User: The target is an acylphosphatase from Hyphomicrobiales, and the binder is a nanobody. What site does it face?

Target sequence: MSDLLTIHVLIEGRVQGVGYRAWCADEAIARDLSGWVRNLKSGAVEAVFSGNKETVSDMLDAVWHGPRFARVRTVNELDVVEPSNGSFEIRDTA

Starting nanobody: EVQLVESGGGLVQPGGSLRLSCAASGFIDFVWGMSWVRQAPGKGLEWVATINYSGTKIDYVDSVKGRFTISRDNAKKSLYLQMNSLRAEDTAVYYCAKGQTEFGGPDSRGQGTLVTVSS

Modelled complex:
């Protein structure tokens, strides 16, 4: 119960047009995480991960890698958001 | 704002030891994997070691295996590098960094602590 974490991140680099969102959703679902991922018009990817603290931490390590053709330059924490529940989803570009 | 402050560097003879520390602040939760990277004079950044949140996944660049030990104290939001059997080629500015990549920008690492290994 007290080991839950929600984290909100901005992922920058060569992260759009390379299958990043689909990869991210697959990895989050495999870890039984809630949250969402979306492209931003800036070229970045924005994501929220909610779930077990250690599992969210493992996901944060994984997002640096990305899919084969991604090249992640930075992953930075954004403002705190409300916990997500339910299935991990891909959201519309903002 | 995340801030990382390295300390513990200094001048040491070959074969000597140093323990570097990194104090982290500004994290909402200290759950990120953390790394040490270094920059020798006139060279690019070199990844040295990485440790995940729980301390169960640790890796080192081959040149330091068996001599350096990375560790962390999550309650103190601190990262450490124990450096033994130091060599001249270990001379560098050492940075702690959020994440597991040499690609982190200035916001991803501290200002560094200088280690000089010299006779």
């Amino acid at each position: 119960m007290s080991d839950l974490l929600t984290i909100h991140v901005l992922i920058e680099g060569r992260v759009q047009g390379v299958g990043y969102r689909a990869w991210c959703a697959d990895e989050a679902i495999a870890r039984d995480l809630s949250g969402w991922v979306r492209n931003l018009k800036s070229g970045a990817v924005e994501a929220v991960f909610s779930g077990n603290k250690e599992t969210v931490s493992d996901m944060l390590d994984a997002v640096w890698h990305g899919p084969r053709f991604a090249r992640v330059r930075t992953v930075n924490e954004l403002d705190v958001v409300e916990p997500s529940n339910g299935s991990f989803e891909i959201r519309d570009t903002a | 704002e995340v801030q990382l402050v390295e300390s513990g560097g200094g001048l040491v003879q070959p074969g000597g030891s140093l323990r570097l520390s990194c104090a982290a602040s500004g994290f909402i939760d200290f759950v990120w994997g953390m790394s040490w990277v270094r920059q020798a004079p006139g060279k690019g950044l070199e990844w040295v070691a990485t440790i995940n949140y729980s301390g169960t996944k640790i890796d080192y660049v081959d040149s330091v295996k068996g001599r350096f030990t990375i560790s962390r104290d999550n309650a103190k939001k601190s990262l450490y590098l124990q450096m033994n059997s130091l060599r001249a080629e270990d001379t560098a500015v050492y940075y702690c960094a959020k994440g597991q990549t040499e690609f982190g920008g200035p916001d991803s690492r501290g200002q560094g602590t200088l280690v000089t290994v010299s006779s």

Model: The site spans a target helix, from K53 to H65, and neighbouring strands carrying L5, I7 and A70 to E77. All three nanobody CDR loops reach it. Numbering is sequential along each chain and follows no antibody scheme. Every structure and binding outcome here is computed, not measured.

User: What does F to G at binder position 103 do?

Model: Predicted affinity is about the same. This CDR3 phenylalanine only grazes target V72 and R73, and glycine still grazes V72, so the ring appears to contribute little. The starting design remains the reference, meaning the best design so far, on which each mutant is built.

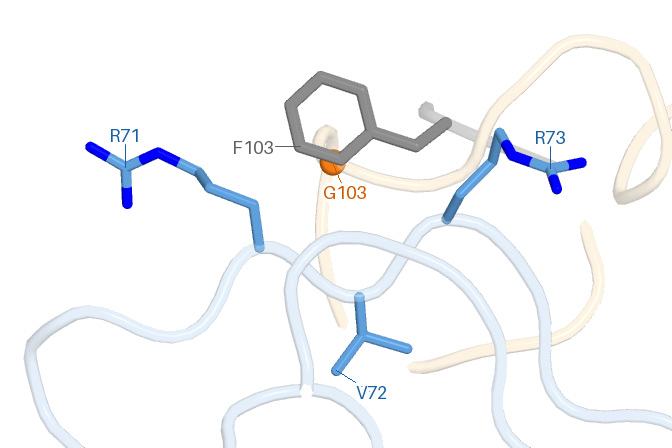
F to G at position 103 beside target R71, V72 and R73, with the old side chain gray, the new orange and target residues blue. The close-ups each come from a single predicted structure, whose polar contacts are dashed; the discussion ignores those that don't recur across predictions.

User: And D to I at position 29?

Model: The modelled interface deteriorates, so the reference stays. In CDR1, D29 rests against target L5, whereas isoleucine finds no lasting partner. Binder S54 also loses its hydrogen bond to target E54.

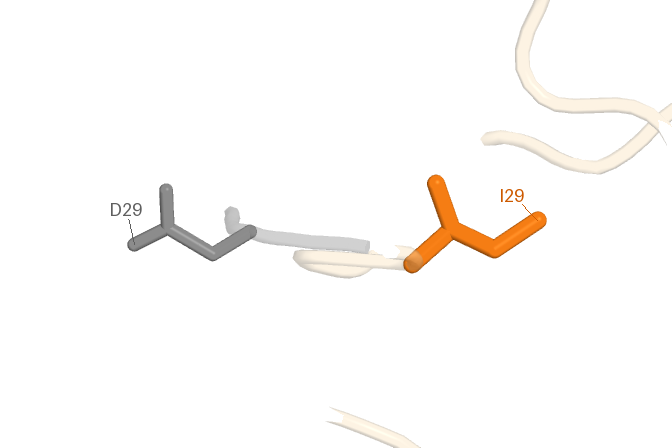
D to I at position 29, with the old binder laid onto the new pose.

User: What about G to D at 33, G to R at 99 and F to Y at 103?

Model: Predicted affinity is far lower, and none is kept. The mutant has no reliable pose to interpret. In the reference, the binder's G33 backbone hydrogen-bonds to target D61, so an aspartate there might crowd and repel that acid, but the substitutions cannot be separated.

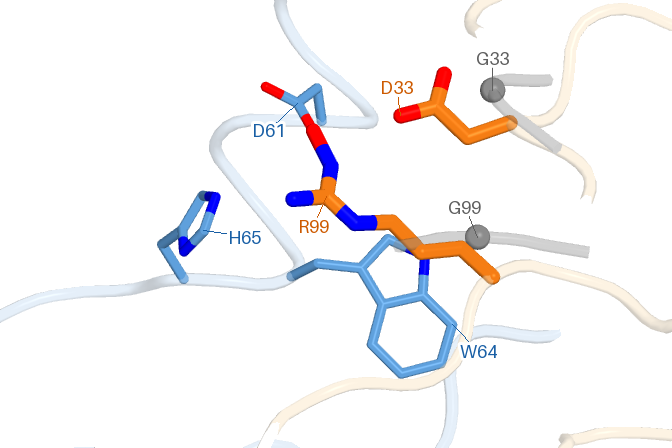
G to R at 99 and G to D at 33, with target D61, W64 and H65.

User: How does D to N at position 29 fare?

Model: The modelled interface improves, and this mutant becomes the reference. Binder residue 29 trades its contact with target L5 for target E77, lying against it and hydrogen-bonding through both backbone and side chain. A neutral amide can donate a hydrogen bond to a carboxylate that aspartate would repel, which probably explains the gain.

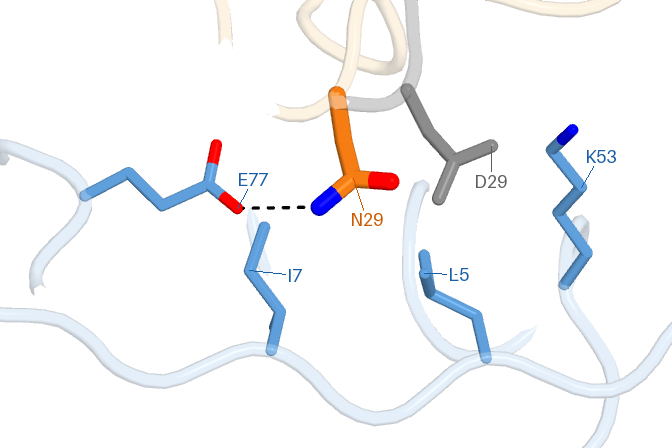
D to N at position 29, with target L5, I7, K53 and E77.

User: Suppose V becomes Y at 31, G becomes N at 33 and Q becomes Y at 100?

Model: The modelled interface deteriorates sharply, and the reference stands. Binder Y31 keeps the contact with target L5 and the backbone bond to S57 but loses K53. Binder N33 meets target D61 with a side-chain hydrogen bond in place of the backbone one. Binder Y100 lies against target D61 and H65 without glutamine's hydrogen bond. Any of these changes could contribute.

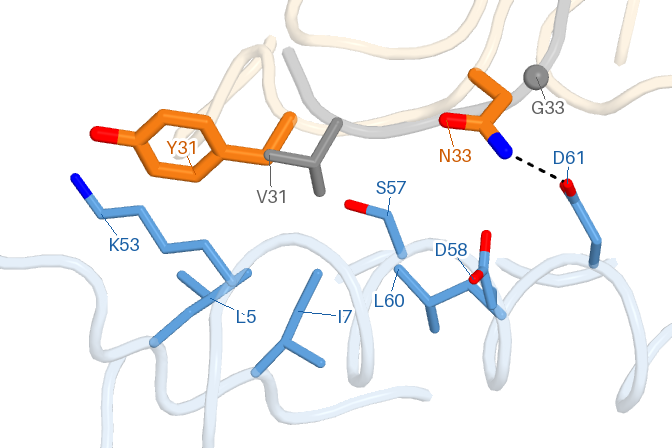
V to Y at 31 and G to N at 33, with target residues including L5, K53, S57 and D61.

User: What about V to A at 31 with G to Y at 33?

Model: Predicted affinity is much lower, so both are dropped. No dependable pose emerges. Alanine might lose valine's packing against target L5 and K53, and tyrosine may not fit where glycine approaches target D61.

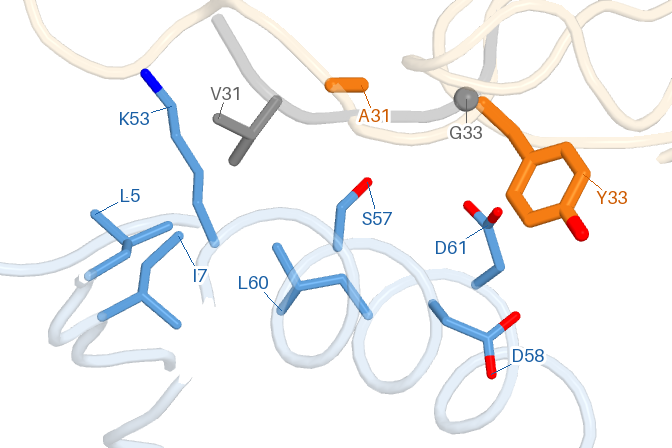
V to A at 31 and G to Y at 33, laid onto the earlier design's pose near target L5, K53, S57 and D61.

User: And S to K at position 54?

Model: Predicted affinity is essentially unchanged, and the reference keeps serine. In CDR2, lysine still lies against target E54 but lacks serine's hydrogen bond to it. Placing an opposite charge nearby brings no evident benefit.

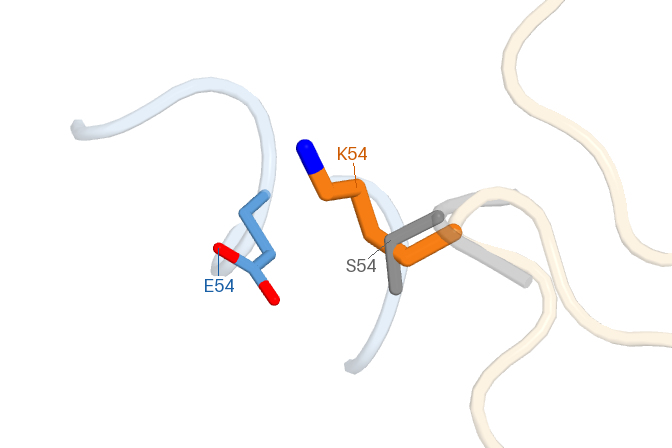
S to K at binder position 54, beside target E54.

User: What follows from I to T at 28 and T to D at 101?

Model: Predicted affinity is lower, and neither is retained. Binder I28 packs against target E77, and binder T101 against target W64, but their replacements only brush the surface. Binder N29 also loses its packing and backbone bond with E77, so isoleucine may help position CDR1, although its effect is not isolated.

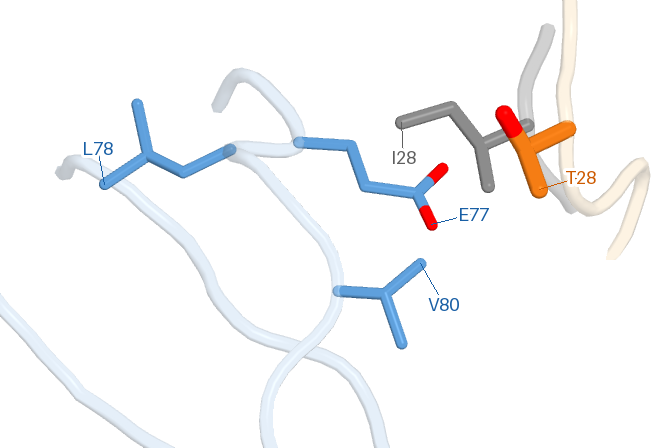
I to T at position 28, with target E77, L78 and V80.

User: How about Q to V at 100 and P to N at 106?

Model: Predicted affinity is higher, and both enter the reference. Binder V100 stays against target D61 without glutamine's hydrogen bond, while binder N106 skims target R73, where proline had no stable contact. These contacts do not explain the gain, and neither substitution can take sole credit.

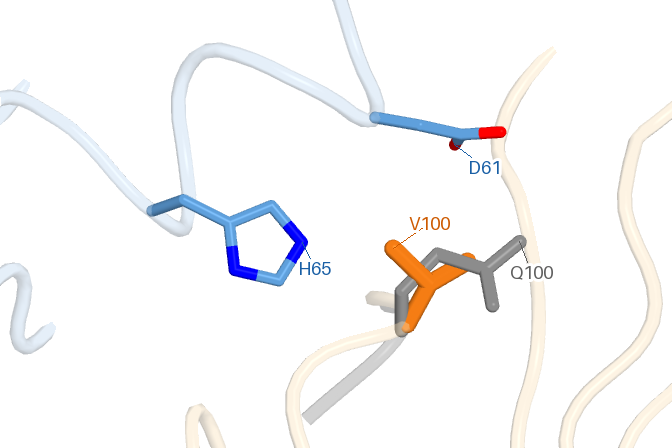
Q to V at position 100, with target D61 and H65.

User: What about W to M at 32, E to K at 102 and G to Y at 105?

Model: The modelled interface improves, so all three carry forward. Binder W32 contacts target V9, L60, V75 and E77, whereas flexible methionine settles against L60 and W64. Binder Y105 rests on target R71 and V72, where glycine only grazed W64 and R73. Position 102 has no lasting contact either way.

Elsewhere, binder K98 and N106 gain packing against target W64 as binder T101 loses it, and binder V100 reaches target H65. Repacking around the large W64 ring may be the benefit, though it belongs to the group.

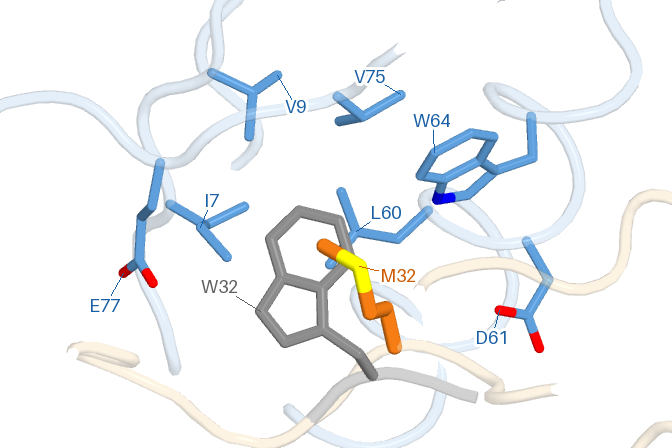
W to M at position 32, with target residues including V9, L60, W64 and V75.

User: And G to Y at 33, D to E at 107 and S to T at 108?

Model: The modelled interface deteriorates greatly, leaving the reference in place. The pose shifts, and binder Y33 lies against target W64 instead of bonding to D61. Binder position 107 loses its backbone pairing, packing and salt bridge with target R73, and position 108 loses its light contacts. Binder K98, V100 and Y105 come away from target W64, D61 and V72, respectively. Bulk at 33 is a plausible but unproven cause.

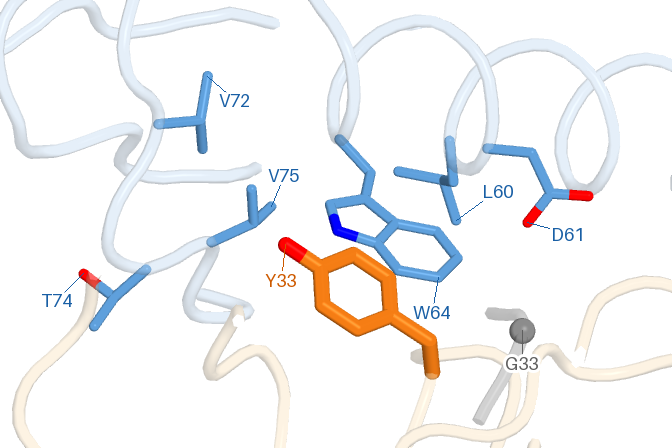
G to Y at position 33, with target residues including L60, D61 and W64.

User: What happens with T to D at 101 and D to E at 107?

Model: Predicted affinity stays about level, and the reference is unchanged. Binder E107 preserves all of aspartate's interactions with target R73, suggesting that either acid can serve. Binder D101 brushes target H65, where threonine had no steady partner, and binder Y105 loses its packing against target V72.

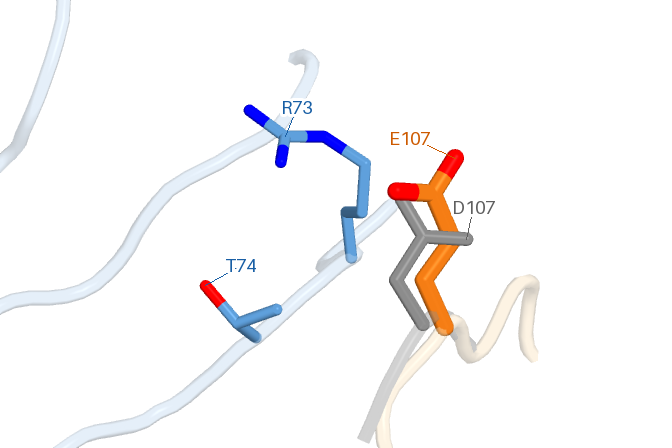
D to E at position 107, with target R73 and T74.

User: And T to D at position 101 alone?

Model: The modelled interface is comparable, so threonine stays. Aspartate merely grazes target V72, and binder Y105 again loses its packing there. Position 101 seems tolerant in this reference, where it no longer rests on target W64.

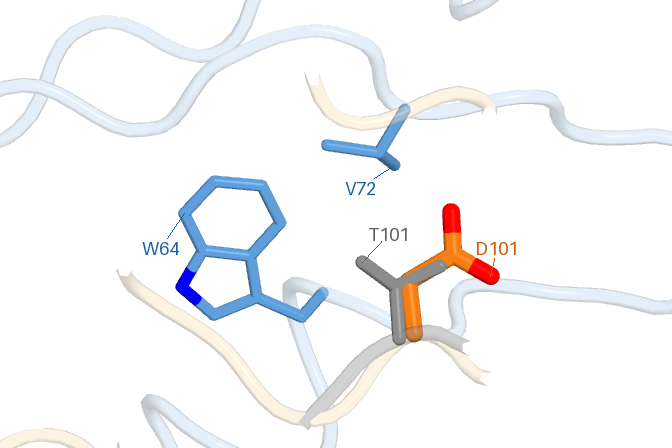
T to D at position 101, with target W64 and V72.

User: What does N to F at position 29 do?

Model: Predicted affinity is far lower, and asparagine is retained. Phenylalanine loses every interaction with target E77, probably because its ring cannot replace the amide's hydrogen bonding. Binder V31 loses its backbone bond to target S57, and binder M32 leaves target L60. New packing by binder F30, V31 and Y53 against target K53, L60 and E54, respectively, does not compensate.

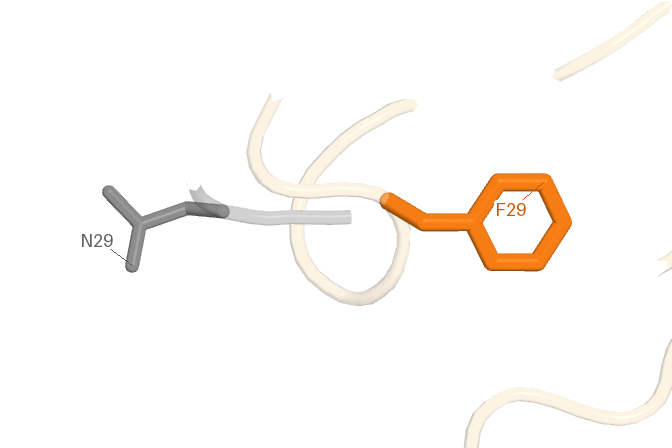
N to F at position 29, with the old binder laid onto the new pose.

User: How does K to L at position 98 fare?

Model: There is little change in predicted affinity, and the reference keeps lysine. Leucine still lies against target W64 but gives up the hydrogen bonds to target N76 and the V75 backbone. Binder M32 gains contact with target V75, and binder S108 with W64, so added packing may offset the lost bonds.

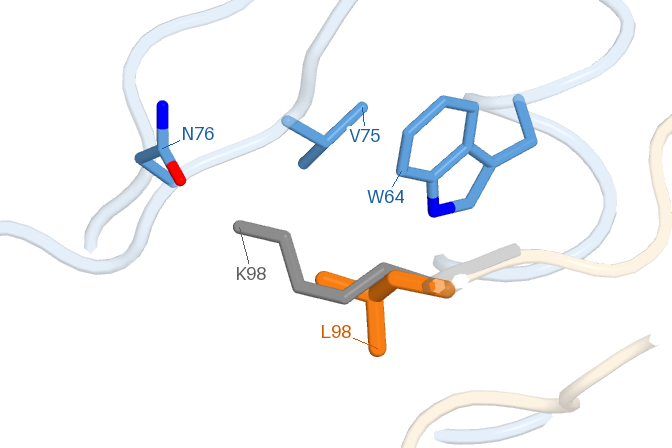
K to L at position 98, with target W64, V75 and N76.

User: What about Y to R at 105 with S to K at 108?

Model: The modelled interface holds roughly steady, and neither is adopted. Binder R105 loses tyrosine's packing against target R71 but contacts V72 and hydrogen-bonds to its backbone. That bond may balance the losses: binder K108 lacks serine's light contacts, binder N106 leaves target W64, and binder D107 loses packing and backbone pairing with target R73.

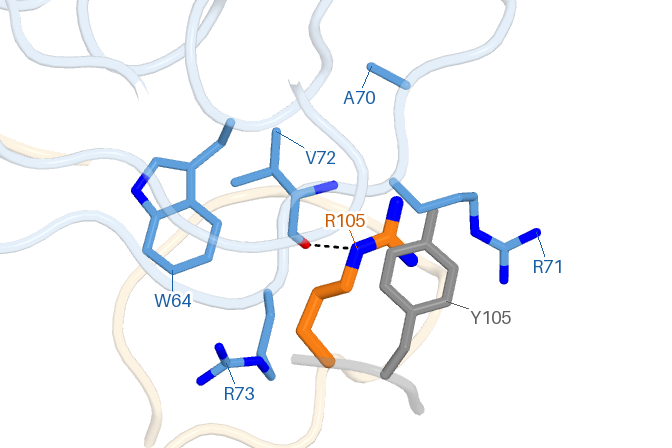
Y to R at position 105, with target W64 and A70 to R73.

User: And N to L at 29, K to L at 98 and S to D at 108?

Model: Predicted affinity is much lower, so the reference stands. The mutant cannot be placed with confidence. Since L98 alone is tolerated and other hydrophobic residues at 29 fare poorly, losing the amide that bonds to target E77 is a likely cause. Binder D108, or the combination, could also matter.

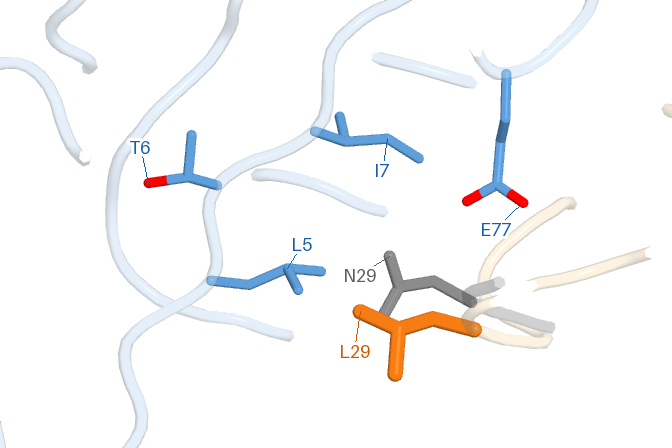
N to L at position 29, with target L5, T6, I7 and E77.

User: What does Y to R at position 105 do by itself?

Model: It leaves predicted affinity about the same, and tyrosine stays. Arginine only skims target V72 and R73, replacing the ring's packing against R71 and V72, and binder D107 loses its backbone bond to R73. Neither the ring nor that bond appears essential.

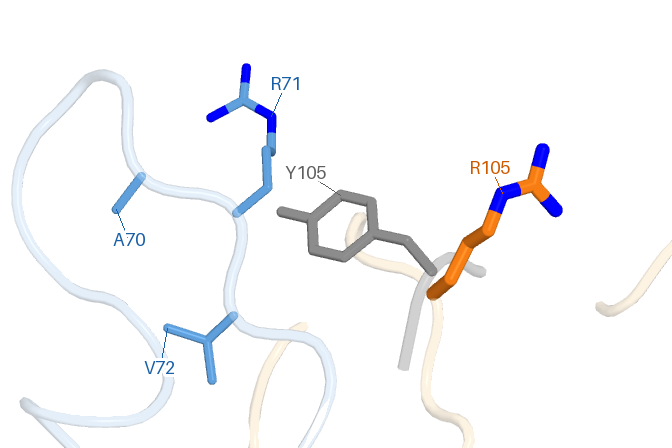
Y to R at position 105, with target A70, R71 and V72.

User: And Y to R at position 53?

Model: The modelled interface deteriorates severely, and the substitution is dropped. No trustworthy pose remains. In the reference, this CDR2 tyrosine lies against target K53 and S57. Arginine removes the aromatic surface and brings positive charge near a lysine, and either could account for the loss.

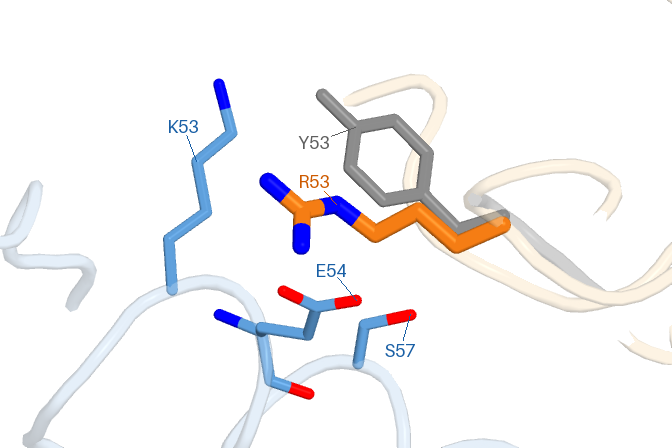
Y to R at binder position 53, laid onto the earlier design's pose near target K53, E54 and S57.

User: Which design is best overall?

Model: It is the current reference, with D to N at 29, W to M at 32, Q to V at 100, E to K at 102, G to Y at 105 and P to N at 106. Its predicted affinity is far higher than the starting design's, and its interface is modelled with confidence.

Final nanobody: EVQLVESGGGLVQPGGSLRLSCAASGFINFVMGMSWVRQAPGKGLEWVATINYSGTKIDYVDSVKGRFTISRDNAKKSLYLQMNSLRAEDTAVYYCAKGVTKFGYNDSRGQGTLVTVSS

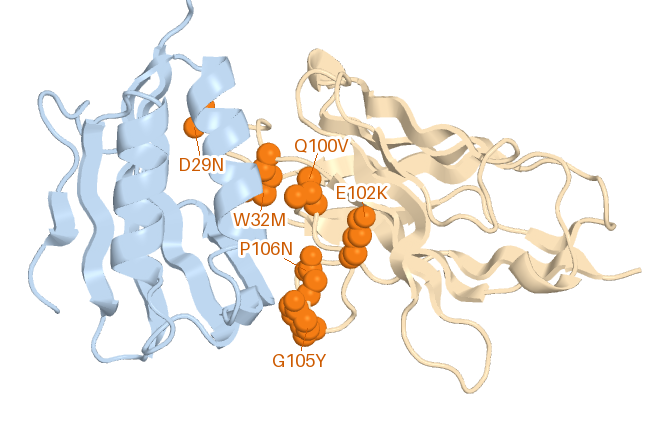
The whole final complex, with the target pale blue, the binder pale orange and side chains that differ from the start as orange spheres.

User: What does this target want from a binder?

Model: The predictions favor a small neutral hydrogen-bond donor, asparagine, at binder position 29 facing target E77, and tyrosine over arginine at 53 against target K53 and S57. Single substitutions support both. They also favor keeping binder I28 beside target E77, and binder V31 and G33 with their backbones bonded to target S57 and D61, although that evidence comes from combined substitutions.

Around target L60, D61, W64 and H65, the favored design offers largely nonpolar packing from binder M32, K98 and V100, joined by N106, with leucine also accepted at 98. Either acid at binder 107 can pair with target R73, and position 105 accepts tyrosine or arginine. Positions 54 and 103 tolerate the single substitutions tried.

The predictions argue against hydrophobic residues at 29, arginine at 53 and, with less certainty about cause, anything larger than glycine at 33.